The binder covered a broad surface of a TlpA family protein disulfide reductase from a Pyrinomonadaceae bacterium, taking in the loop that carries the paired cysteines, the neighbouring helices and part of the N-terminal tail. It was an antibody Fv, numbered here sequentially along each chain. All structures and binding outcomes described were computed, and none was measured.

Target: MNETNPTTNVAGGKAEPVLNANGGASVKAGSGTSNALPASVMSVEIKALDGGAFKLSDYAGKVVVLDLWATWCPPCRDEIPHLVELSKEYQAQGLEVIGLDVDPLQDDAETVRDFAQEFAINYKIGWAERDLAASLMRGNGSIPQTLVITRDGRVLEHFIGYHPRRTPAKMRQAIEQALKM

Starting Fv: VH: EVQLVESGGALVQPGRSLRLSCAASGFSLSKYDTHWVRQAPGKGLEWVSGIYTTTRRTGYADSVKGRFTISRDNAKNSLYLQVNSLRAEDTALYYCVKIDWDYDEDGEFLFPFDYWGQGTLVTVSS VL: DIVMTQFPLSLPVTPGEPASISCRSSQSRLEFYGGAPLDWYLQKPGQSPQLLIYLASNRASGVPDRFSGSGSGTDFTLKISRVEAEDVGVYYCMQGGRRFTFGQGTRLEIK

Each step mutated the best design so far, called the parent, and was judged against it.

Our model suggested that heavy-chain Phe113Tyr + Tyr115Ile with light-chain Ser61Tyr hindered recognition of the target. Ser61 had hydrogen-bonded to the backbone of target Lys14, whereas tyrosine only lay against Lys14 and Ala15. Both heavy-chain positions lost faint contacts with the target's tail. The missing hydrogen bond may have mattered, but the three mutations were not separated.

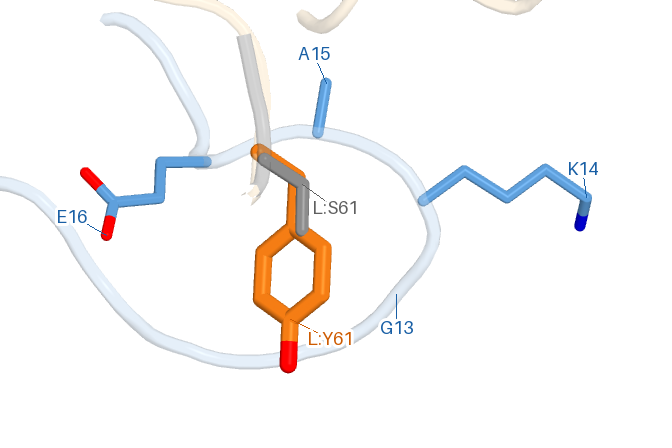
Light-chain Ser61Tyr beside target Lys14 and Ala15, with the old side chain gray, the new one orange and target residues blue. Throughout, dashed lines are the polar contacts of just the one model drawn; only those that persist from model to model count as bonds in the text.

The interface after heavy-chain Lys31Leu + Arg56Lys + Phe109Leu was predicted to be far less stable, and the variant could not be placed reliably on the target. Lys31 and Arg56 had made little or no contact, while Phe109 had rested on target Pro17 and Leu19. Losing that ring was a plausible cause, though an unproven one.

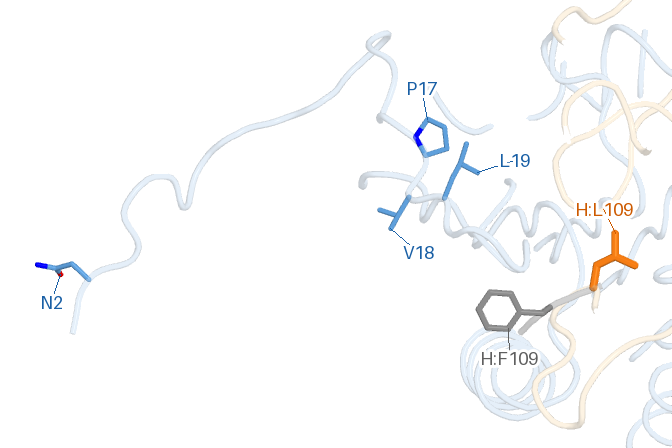
Heavy-chain Phe109Leu with target Pro17, Val18 and Leu19.

Against the target, the light-chain Arg98Gly form was predicted to perform on a par with the parent. Arginine had packed against target Trp72 and Thr111 and made a backbone hydrogen bond to Gln106, while glycine merely grazed Trp72. The binder shifted and gained contacts with target Pro74 and Asp103, which perhaps compensated. The starting design remained the parent.

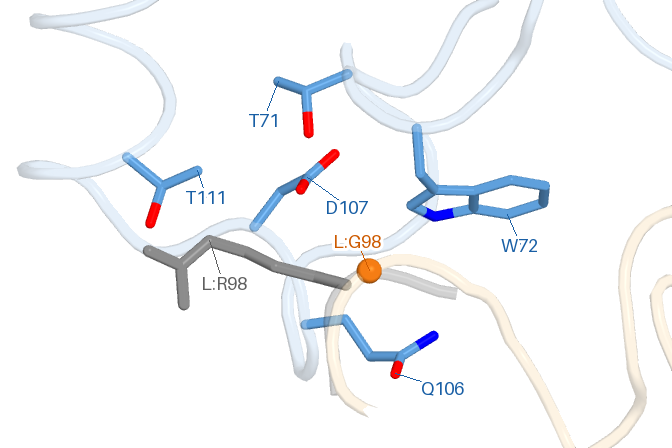
Light-chain Arg98Gly with target Trp72, Gln106 and Thr111.

With heavy-chain Asp106Ser + Gly107Ser and light-chain Leu30Phe, the binder likely ranked above the parent, and all three were carried forward. Leu30 in CDR-L1 had touched target Trp72, Val102 and Ile143. Phenylalanine left Trp72 but reached Met137 and Gly141, spreading over a largely nonpolar patch suited to a broad ring. In CDR-H3, Ser107 kept the backbone hydrogen bond to target Asn20 and added a hydrogen bond to Asp78. Ser106 gave up a salt bridge to target Arg165, which heavy-chain Glu108 took over. No single mutation could be credited.

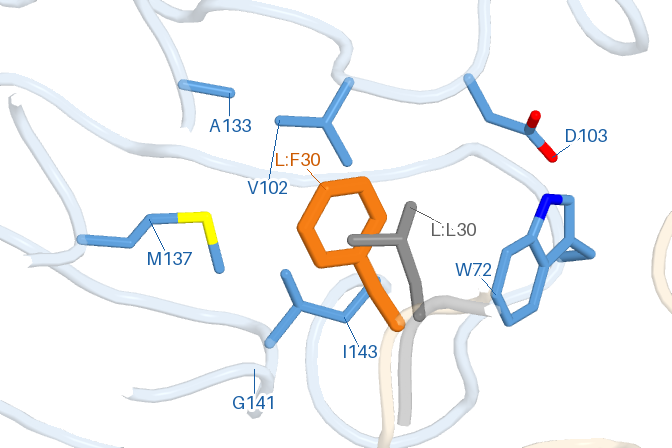
Light-chain Leu30Phe among target Val102, Met137, Gly141 and Ile143.

Next came light-chain Arg98Lys, which was predicted to hurt binding. Lysine preserved the charge and the backbone bond to target Gln106, and added a hydrogen bond to Thr111. However, it no longer packed against Gln106, and heavy-chain Tyr103 lost its hold on target Asp78 as the binder moved. Positive charge alone did not appear sufficient.

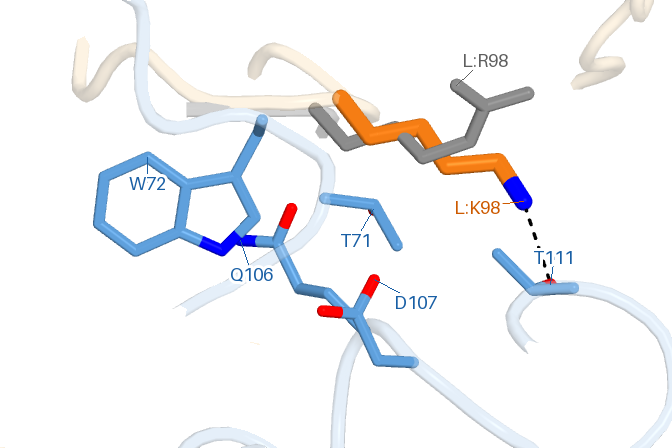
Light-chain Arg98Lys with target Gln106, Asp107 and Thr111.

The model suggested that light-chain Arg98Leu hindered recognition severely. Leucine lay against target Trp72 but lost arginine's contacts with Gln106 and Thr111. Since glycine had been tolerated, albeit in an earlier parent, an ill-fitting side chain at this fairly polar site may have cost more than having none.

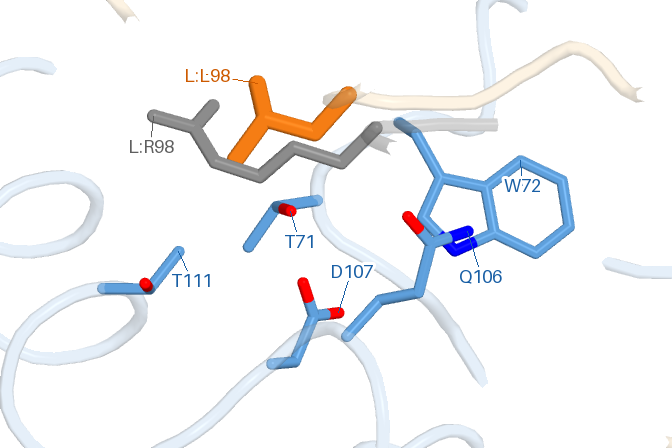
Light-chain Arg98Leu with target Trp72, Gln106 and Thr111.

After light-chain Leu55Ser, the modelled interface was plausibly less stable. Both residues only brushed target Val18, so the local contacts explained little. The binder did move, and light-chain Phe30 lost target Ile143, hinting at an indirect role for this CDR-L2 leucine.

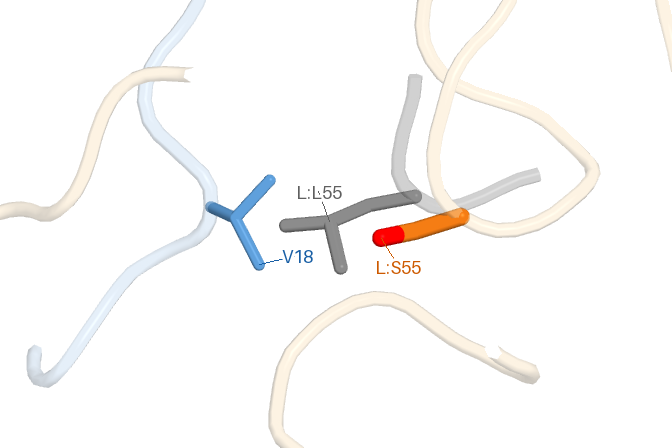
Light-chain Leu55Ser beside target Val18.

The form carrying heavy-chain Ser107Thr and light-chain Phe32Ser + Tyr33Asn performed far worse than the parent in the prediction. Phe32 and Tyr33 had together covered target Trp72, Pro74, Pro75 and residues Val18 to Asn20. Ser32 reached only Trp72 and Cys73, Asn33 made only glancing contacts, and Thr107 lost both of serine's hydrogen bonds. Aromatic rings stack well on prolines, so their removal probably contributed.

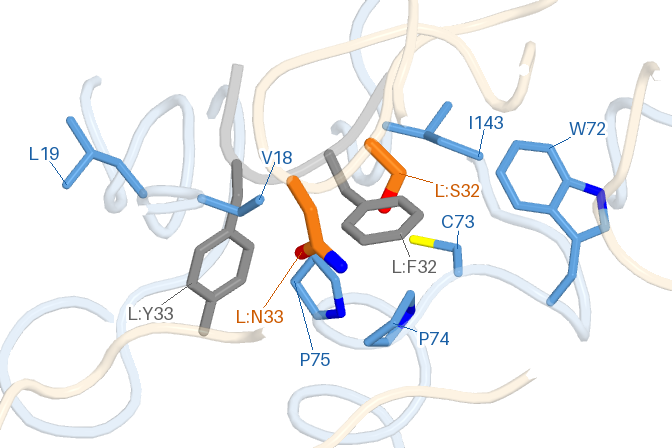
Light-chain Phe32Ser + Tyr33Asn with target Trp72, Pro74 and Pro75.

With heavy-chain Arg57Val, the binder was predicted to rank above the parent, and the mutation was kept. This CDR-H2 arginine had formed salt bridges with target Glu110 and Asp114. Valine gave them up and packed against Asp114 and Phe115. Heavy-chain Thr55 gained target Glu118 and Phe119, and heavy-chain Asp33 recovered an earlier salt bridge to target Arg77. A compact nonpolar side chain may have seated the loop better on this helix, outweighing ion pairs that must compete with water.

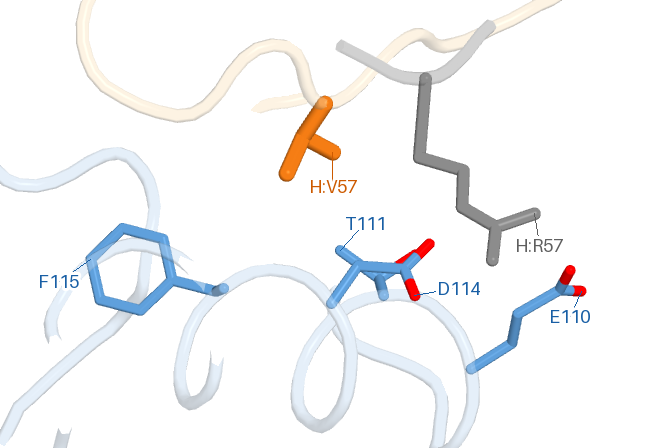
Heavy-chain Arg57Val with target Glu110, Asp114 and Phe115.

Then came heavy-chain Tyr103Arg + Tyr115His with light-chain Phe30Gly, which was predicted to hurt binding badly. Tyr103 had lain against target Asn20 and Pro164, and Phe30 against Val102, Met137 and Ile143, while Tyr115 had hardly been involved. The binder adopted a different pose, in which none of the new residues held a steady contact. Stripping two aromatic anchors at once was a likely reason.

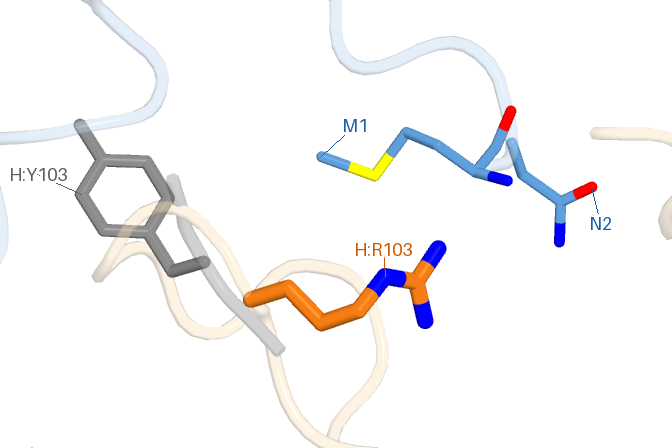
Heavy-chain Tyr103Arg near target Met1 and Asn2, with the old binder laid onto the new pose.

Our model suggested that light-chain Pro37Leu strongly hindered recognition. Leucine packed against target Trp72, which proline had only skimmed, yet light-chain Phe30 lost target Ile143 and light-chain Tyr33 lost Pro74. Proline restricts the backbone and may have held CDR-L1 in shape for those neighbours.

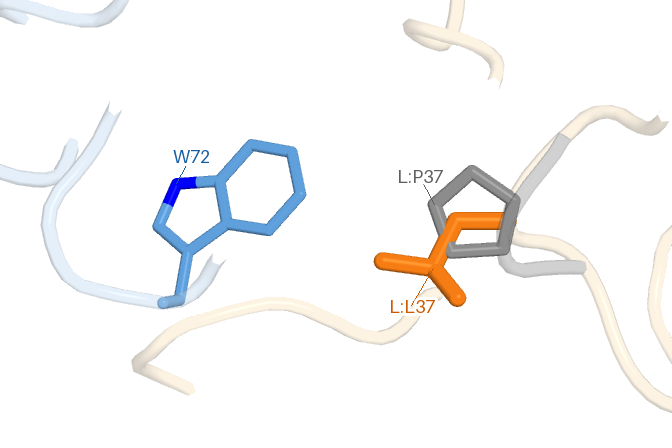
Light-chain Pro37Leu beside target Trp72.

The predicted interface after heavy-chain Trp101Lys was far less stable, with no dependable placement of the binder. Tryptophan had made only slight contact with target Pro74, too little to explain the loss. Its large ring may instead have supported CDR-H3 in a way that a flexible, charged lysine could not.

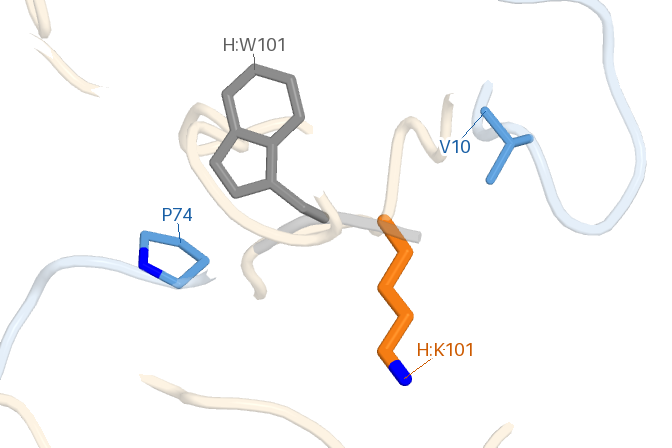
Heavy-chain Trp101Lys near target Val10 and Pro74, with the variant laid onto the parent's pose.

The heavy-chain Pro112Tyr + Phe113Ala and light-chain Tyr33Phe form was expected to perform far worse than the parent. Pro112 and Phe113 had packed against target Ala15 and Asn9, and their replacements made no lasting contact. Phe33 retained target Pro74 and Pro75 while trading Asn20 for Cys73. Disturbance at the base of CDR-H3 seemed the likelier cause, though it was not isolated.

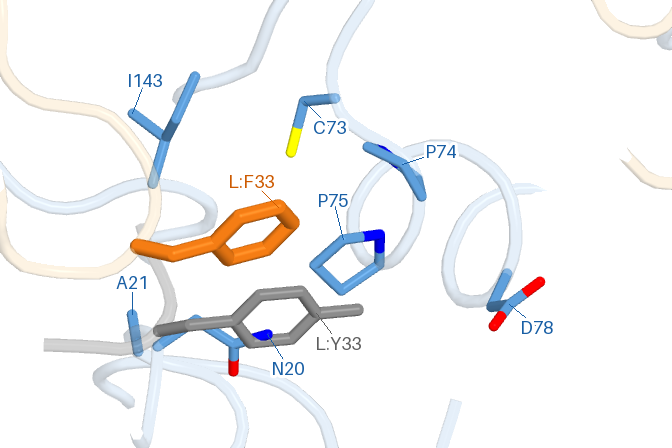
Light-chain Tyr33Phe with target Asn20, Cys73, Pro74 and Pro75.

With heavy-chain Thr53Gly, the binder likely ranked above the parent, and the variant replaced it. Neither residue made steady contact with the target, so the effect was presumably indirect, perhaps through greater backbone freedom in CDR-H2. In the adjusted pose, light-chain Arg29 formed a salt bridge with target Asp103 and a hydrogen bond with Gln106, and light-chain Phe30 reached target Gly141.

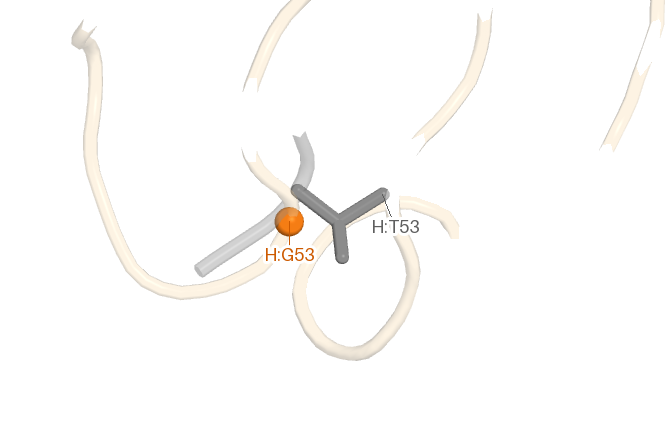
Heavy-chain Thr53Gly, with no target residue close enough to be drawn.

Light-chain Arg99Ile, for its part, was predicted to hurt binding, and the parent stood. Isoleucine kept the backbone hydrogen bond to target Gln106 and added packing there, so the contacts did not explain the decline. Removing a positive charge near an acidic stretch of the target was one possibility.

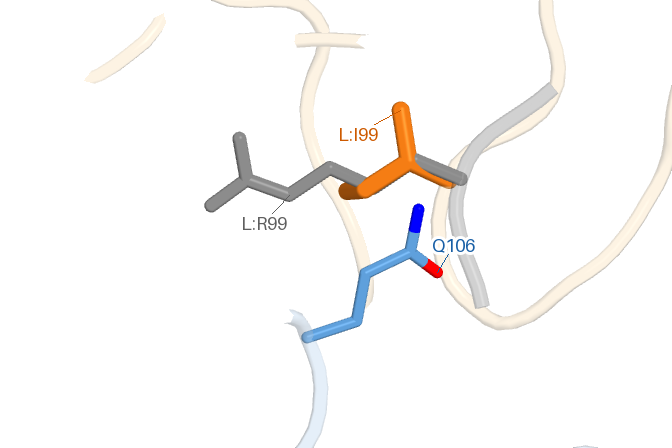
Light-chain Arg99Ile beside target Gln106.

The best design combined heavy-chain Thr53Gly + Arg57Val + Asp106Ser + Gly107Ser with light-chain Leu30Phe. It was predicted to bind far better than the start, through a confidently modelled interface.

Final Fv: VH: EVQLVESGGALVQPGRSLRLSCAASGFSLSKYDTHWVRQAPGKGLEWVSGIYGTTRVTGYADSVKGRFTISRDNAKNSLYLQVNSLRAEDTALYYCVKIDWDYDESSEFLFPFDYWGQGTLVTVSS VL: DIVMTQFPLSLPVTPGEPASISCRSSQSRFEFYGGAPLDWYLQKPGQSPQLLIYLASNRASGVPDRFSGSGSGTDFTLKISRVEAEDVGVYYCMQGGRRFTFGQGTRLEIK

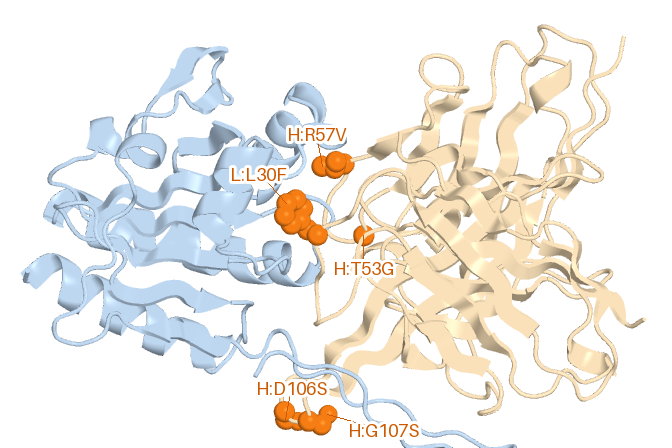
The final complex, with the target pale blue, the binder pale orange and side chains that differ from the start as orange spheres.

Overall, the predictions favored an aromatic CDR-L1, with light-chain Phe30 on target Val102, Met137 and Ile143, and light-chain Phe32 and Tyr33 over target Trp72, Pro74 and Pro75. Between them, light-chain Glu31 paired its backbone with target Gly141 and Ile143. Heavy-chain Phe109 supplied another ring against the target's tail at Pro17. The evidence for these rings came from combined mutations. At target Asp114 and Phe115, a compact valine at heavy-chain 57 was preferred to arginine, and nearby glycine was preferred to threonine at heavy-chain 53.

The polar surface around target Gln106 suited arginine at light-chain 98 and 99. Salt bridges joined heavy-chain Asp33 to target Arg77, heavy-chain Glu108 to target Arg166 and light-chain Arg29 to target Asp103, although none of those positions was mutated. The predictions argued against lysine or leucine at light-chain 98, against shrinking the aromatic anchors, and against treating heavy-chain Trp101 or light-chain Pro37 and Leu55 as free positions because they made so little contact.